# Mutating a minibinder against a protein-tyrosine-phosphatase

The binder covered a surface made of two helical stretches and neighboring loops on a protein-tyrosine-phosphatase from Pseudomonadota. Charged side chains there surrounded a patch of prolines and small nonpolar residues.

Target sequence: MFNNILMVCIGNICRSPSAEYLLKHKLAHKPNVIVHSAGLGALVDKPIDPSAGQLLTANGVDAEAHRARQLSTDMLLKADLILVMEQRHIKGVTDLAQQVSGKTFLLGKWSQNQAVPDPYRKSMEAFEHVYKQIDQFTDDWLKYL

Starting minibinder, 67 residues: SDKKLTPNEFIDKLLELKGKILWLMIWIKFIRKAKSEKKREKYFNDFLNDYKEVKELAEEIKRRQEQ

Predicted starting complex, target first:
């Protein structure tokens, strides 16, 4: 049903790569499903944030290959499902391609459209909070994937 | 040097501000649940750091709405 899933945040170093790699891990039994990520204002070519990467590694998920990339219209059009972190990201996505609005949702959709706030440059406790949200929200999506 | 915000830019900045304010609320929850004075003080410092960012962004928005 969904074969191309695109995670979107702003910088593509904290939230969207964490969601990408967690969902990839949870969907490892479905090798035909592509999960990837991009940023609305990406820190292009940067690896995952060290704090986000540490939490993923502690949970058996390796994201060292991640390199931040700028969201493009082509990525949006090819995606079957577009998952964003905050409501303002929906507008950023639809400003690039209005036609994708029907496949663009908050990652927290199944938890009352709860936002995943930006932990960038904050303490490890902020990253842990965000990690727990993303872990739960990707779990919530599994029954539809 | 800063250009006046367009209507879309103004709304985008307000949504960004909303996201920063959310961290203030999260830190208050952490402070309420903290089991030690050391952790409570740490989380209050986190709160103050984010409050500074909220204030700076709010001042930028105000400045860029005025001529």
């Amino acid at each position: 049903m969904f074969n191309n899933i695109l995670m979107v945040c702003i910088g593509n170093i904290c939230r969207s790569p964490s969601a990408e790699y967690l969902l990839k891990h949870k969907l490892a039994h479905k090798p035909n499903v592509i999960v990837h990520s991009a940023g609305l204002g990406a820190l292009v070519d940067k690896p995952i944030d060290p704090s986000a990467g540490q939490l993923l590694t502690a949970n058996g998920v390796d994201a060292e290959a991640h390199r931040a990339r700028q969201l493009s219209t082509d990525m949006l059009l090819k995606a079957d499902l577009i998952l964003v972190m905050e409501q303002r990201h929906i507008k950023g996505v639809t400003d690039l391609a209005q036609q994708v609005s029907g496949k663009t949702f908050l990652l927290g959709k199944w938890s009352q459209n709860q936002a995943v706030p930006d932990p960038y440059r904050k303490s490890m406790e902020a990253f842990e909070h965000v990690y727990k949200q993303i872990d739960q929200f990707t779990d919530d999506w599994l029954k539809y994937l | 040097s800063d250009k006046k915000l367009t209507p879309n830019e103004f709304i985008d900045k307000l949504l960004e501000l909303k996201g920063k304010i959310l961290w203030l609320m999260i830190w208050i929850k952490f402070i309420r649940k903290a089991k030690s004075e050391k952790k409570r003080e740490k989380y209050f410092n986190d709160f103050l750091n984010d409050y500074k960012e909220v204030k700076e962004l709010a001042e930028e928005i105000k400045r860029r709405q005025e001529q």

The binder's first helix ran from target R88 and K91, across the loop at P117, to the target helix bearing E125 and H129. Its second helix met target K122, S123 and E125. All structures and binding effects described here were computed, and none was tested experimentally.

## 1. I26F

The mutation I26F made predicted affinity much lower than that of the starting sequence, which served as the first working design. Binder I26, in the first helix, had rested against target H129. With phenylalanine there, no reliable binding arrangement emerged, suggesting that the larger ring fitted poorly among its neighbors.

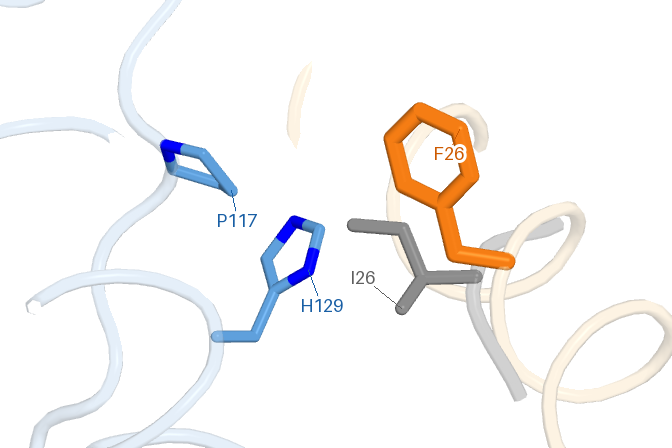
I26F overlaid on the earlier pose, with the old side chain gray, the new one orange, and target P117 and H129 blue. Only one of the repeated predictions is pictured each time, with dashes for its possible hydrogen bonds; the description keeps to bonds found in a majority of the models.

## 2. S1W

With S1W, predicted affinity was essentially unchanged. Neither side chain at the binder's N-terminus held a steady contact with the target. Binder N8 and D12 gained packing against target K91 without evident benefit, and the mutation was dropped.

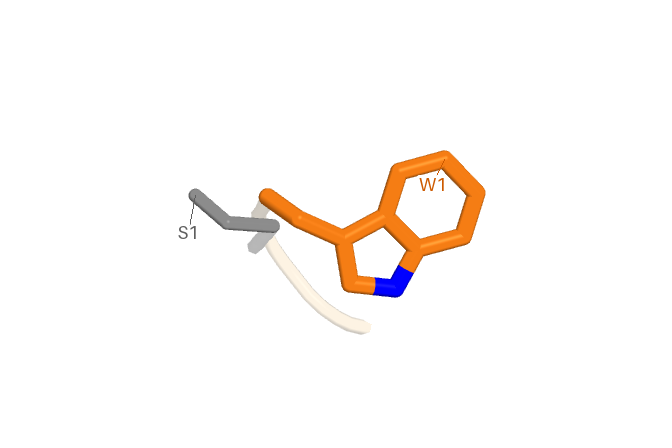
S1W, with the old binder overlaid on the new pose and no target residue near enough to draw.

## 3. I26F and F30M

The variant combining I26F and F30M was predicted to bind about as well as the working design. Binder F26 touched target E125 as well as H129, M30 retained the contact F30 had made with target E125, and binder L22 lost target P117. Since I26F alone had fared badly, the flexible methionine one turn away may have made room for the ring. The pair was not kept.

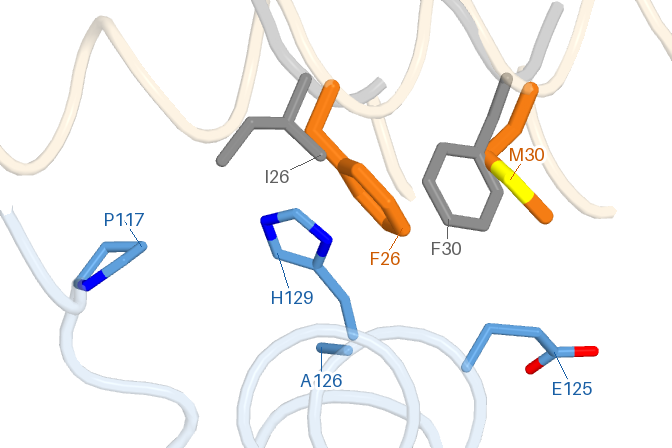
I26F and F30M beside target P117, E125, A126 and H129.

## 4. F30M

On its own, F30M lowered predicted affinity. Binder F30 had lain against target E125, which methionine only grazed, and a new contact between binder I26 and target P117 apparently did not compensate. In the double variant, F26 may have supplied the missing packing.

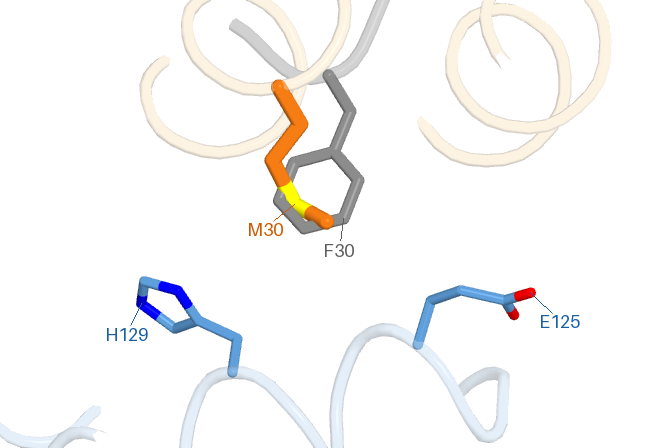
F30M near target E125 and H129.

## 5. W23R

The W23R variant was predicted to bind far worse. Binder W23 had nestled among target P117, D118, P119, K122, A126, H129 and V130, with a hydrogen bond to the D118 backbone. Arginine left the binder's placement uncertain. It can also donate hydrogen bonds, but its charged, flexible chain probably could not fill this largely nonpolar site as the indole ring had.

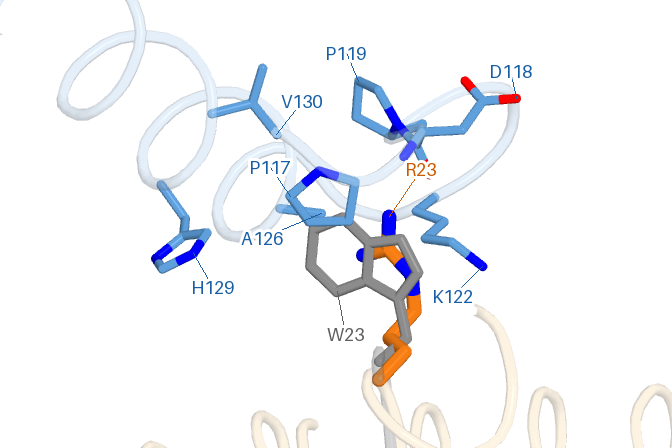
W23R overlaid on the earlier pose, with target P117, D118, P119, K122, A126, H129 and V130.

## 6. L22P

Predicted affinity was much higher with L22P, and this variant became the working design. Proline touched target P117, as leucine had. Earlier in the first helix, binder N8 gained a hydrogen bond to target K91 and binder I11 packed against the same lysine, although binder D12 came near the like-charged target D95. Binder D46 lost both its hydrogen bond to target S123 and its unfavorable proximity to target E125.

Proline lacks a backbone amide hydrogen and often bends a helix. Such a bend may have brought the binder's N-terminal segment closer to target K91.

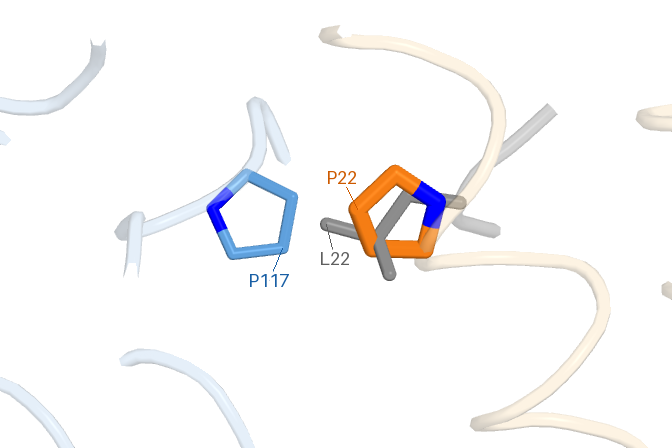
L22P next to target P117.

## 7. F30M

Added to the L22P working design, F30M gave a far lower predicted affinity. The packing of binder F30 on target E125 gave way to a complex that could not be modeled with confidence. In both backgrounds, the flat ring seemed to support this end of the interface better than methionine.

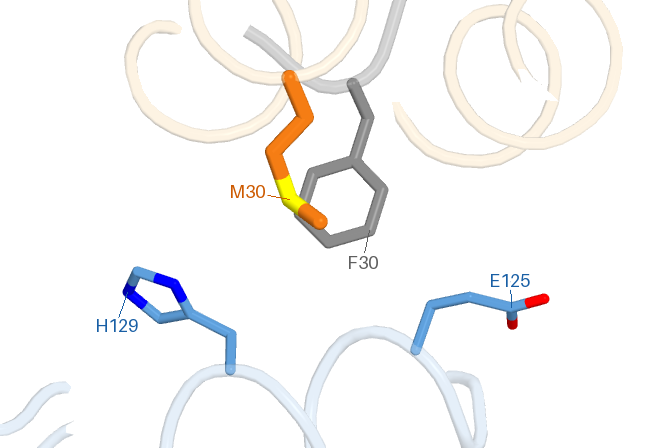
F30M with target E125 and H129.

## 8. E16T

E16T sharply lowered predicted affinity. Binder E16, in the first helix, had packed against target R88, which the shorter, neutral threonine hardly reached. Binder N8 and I11 lost target K91, while binder W23 gained target H129. A long acidic side chain beside the arginine may have helped hold the early part of the helix in place.

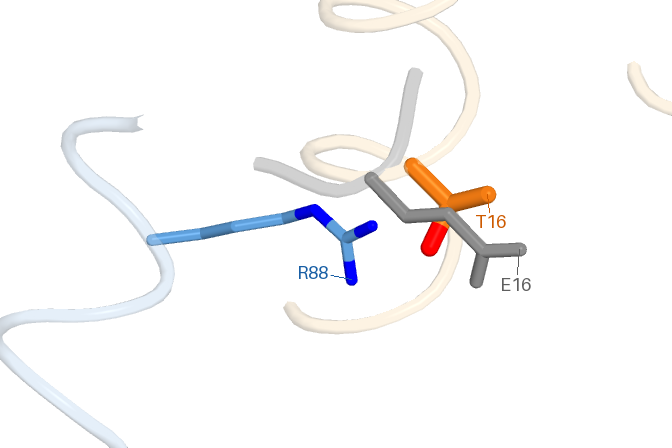
E16T beside target R88.

## 9. S1W and I26F

Together, S1W and I26F produced a variant predicted to bind much worse. Binder position 1 still made no lasting contact, while F26 reached beyond target H129 to E125 and A126. Binder N8, I11 and L15 all lost target K91, and binder D46 returned toward target S123 and E125. Extra packing at one end may have cost contacts at the other, though neither mutation was tested alone in this background.

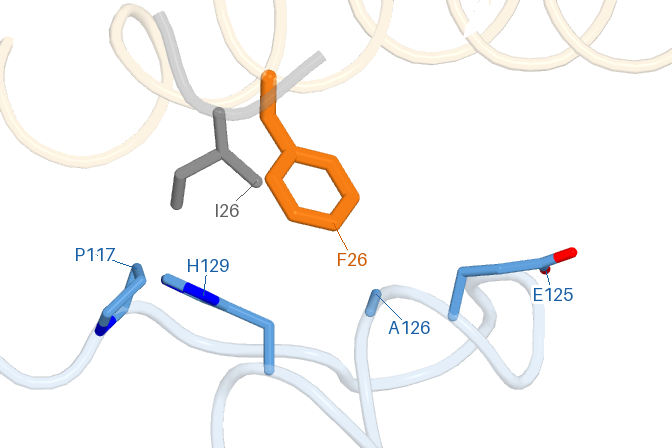
I26F among target P117, E125, A126 and H129.

## 10. I26F and F30M

This time, pairing I26F with F30M led to lower predicted affinity. Binder F26 added target E125 and A126 to the H129 contact, and M30 took the place of F30 against target E125. Binder N8 and I11 again let go of target K91. A pair tolerated in the starting design thus appeared to undo contacts that had arrived with L22P.

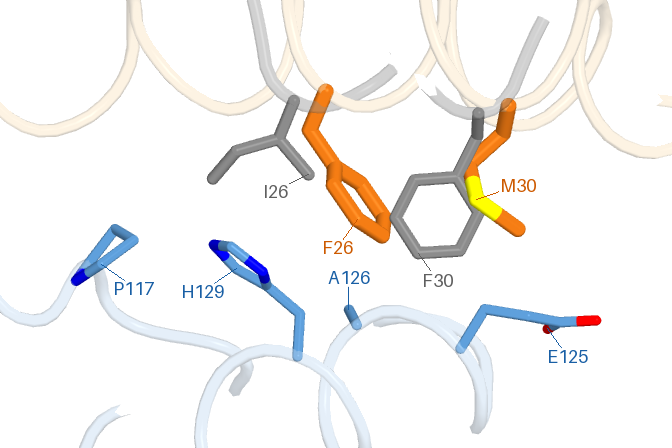
I26F and F30M facing target P117, E125, A126 and H129.

## 11. E16D and K18P

Predicted affinity fell steeply with E16D and K18P. Binder E16 had leaned on target R88 and K18 had brushed target Q87, but the variant had no dependable placement. Aspartate may have been too short despite keeping the charge, or another proline may have disrupted the first helix. The two effects could not be separated.

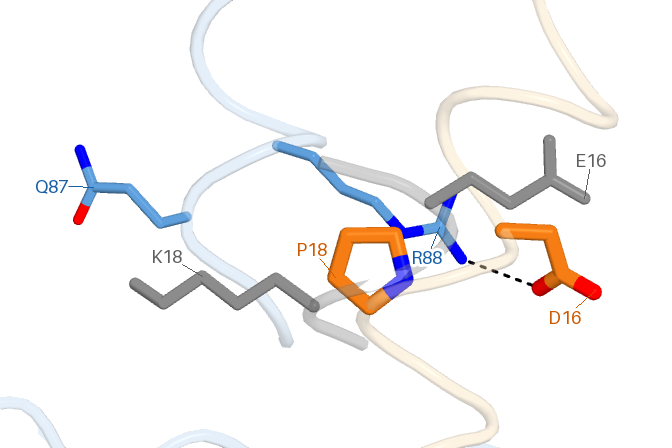
E16D and K18P near target Q87 and R88.

## 12. W23Q and W27K

A variant carrying W23Q and W27K was predicted to bind far worse. Binder W23 had filled the site between the target's P117 loop and V130, and W27 had covered target E125 and A126. The binder now sat differently, with Q23 against target G102 and K103 and its K27 hydrogen-bonded to the G102 backbone. Replacing both rings with polar chains probably removed the anchor for the original site.

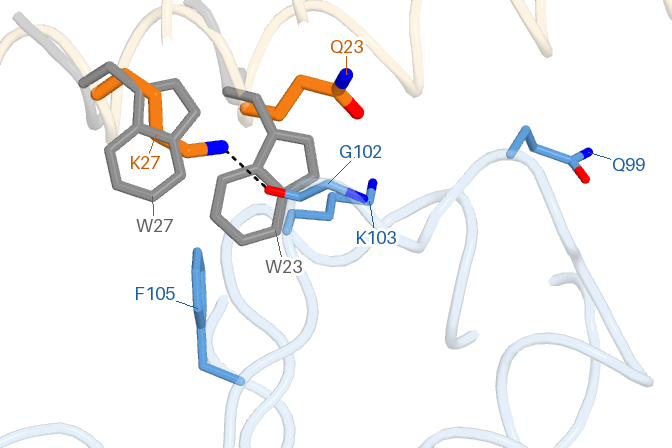
W23Q and W27K, with the old binder overlaid on the new pose beside target Q99, G102, K103 and F105.

## 13. E16V and D50E

The mutations E16V and D50E left predicted affinity much lower. Binder E16 had contacted target R88, and D50, in the second helix, had formed a salt bridge with target K122. No convincing complex remained. Valine is short and beta-branched like threonine, which made E16V a plausible cause, but D50E could also have contributed.

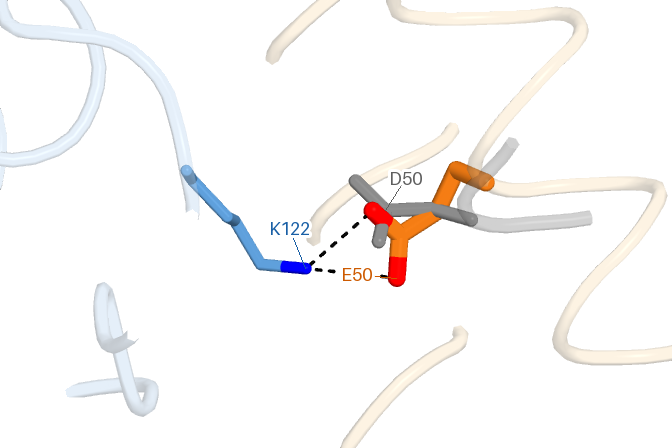
D50E with target K122.

## 14. A58I

A58I made no appreciable difference to predicted affinity and was not retained. Neither alanine nor isoleucine at this position in the binder's second helix engaged the target steadily, so the added bulk presumably had nothing there to pack against.

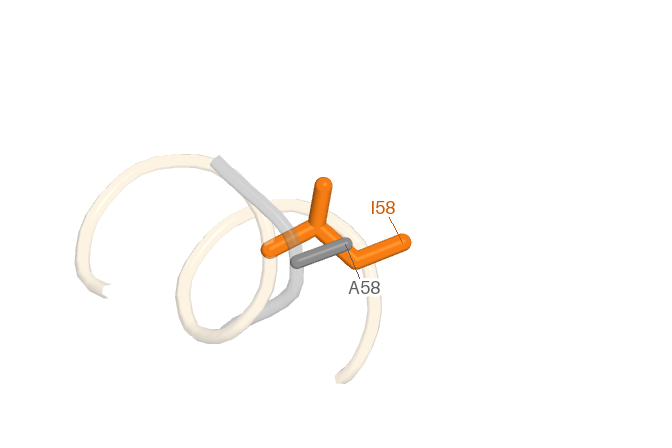
A58I, with no target residue close enough to show.

## 15. F30N and D50E

With F30N and D50E, the binder was predicted to bind much worse. Binder E50 preserved the salt bridge to target K122, whereas N30 lost the packing on target E125. Binder N8 and I11 left target K91, the D12 salt bridge to it broke, and binder K20 approached the like-charged target K122. Loss of the ring seemed the likelier cause given the F30M results, although D50E was never isolated.

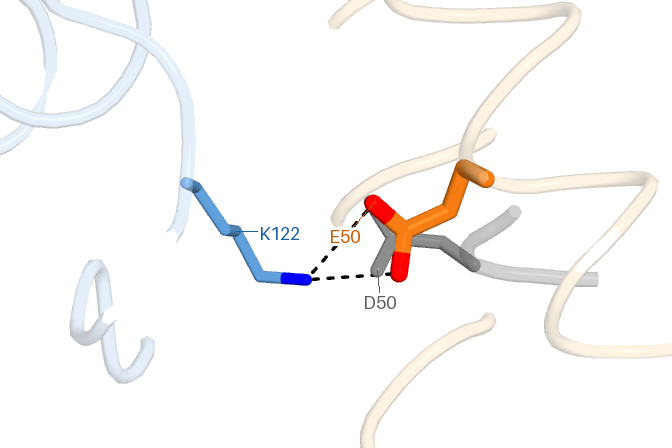
D50E alongside target K122.

## 16. D46E and E53A

D46E and E53A, both in the second helix, gave higher predicted affinity and entered the working design. Binder D46 had only skimmed target S123, whereas the longer glutamate formed a hydrogen bond with it. E53A removed a marginal contact with target K122. Glutamate may have reached the serine without crowding target E125, and alanine may have steadied the helix, but neither could be credited alone.

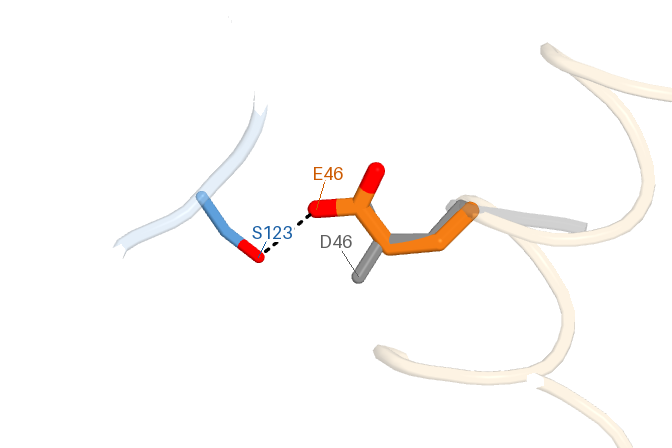
D46E next to target S123.

## The final design

The best design carried L22P, D46E and E53A. Its interface was modeled confidently, and it was predicted to bind far better than the starting design.

Final sequence: SDKKLTPNEFIDKLLELKGKIPWLMIWIKFIRKAKSEKKREKYFNEFLNDYKAVKELAEEIKRRQEQ

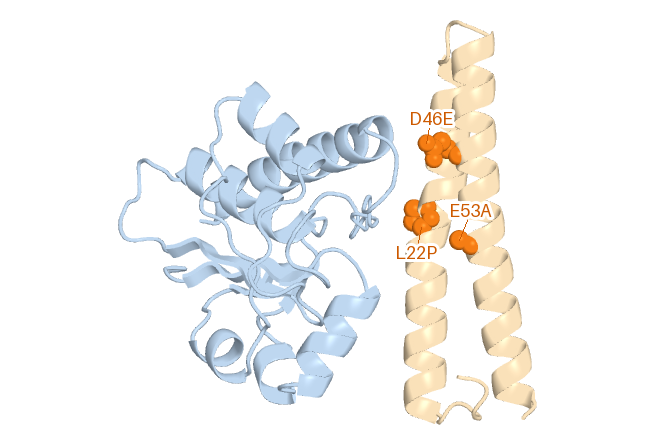
The final complex, with the target pale blue, the binder pale orange, and side chains changed from the start as orange spheres.

## What this target wants from a binder

The predictions favored a core of binder W23 against the target's P117 loop, I26 on target H129 and an aromatic F30 on target E125, with binder W27 alongside. Proline at binder position 22 gave the largest predicted gain, accompanied by N8 and I11 joining D12 around target K91. At the edges, the preferred design placed binder E16 against target R88 and binder E46 on target S123, and kept salt bridges from binder D50 and K42 to target K122 and E125, respectively.

The predictions disfavored polar replacements for binder W23, shorter side chains at 16, removal of the ring at 30 and phenylalanine at 26, with the last two offsetting each other only before L22P. Bulk at binder positions 1 and 58 offered nothing, and variants that gave up contacts with target K91 were consistently predicted to bind worse.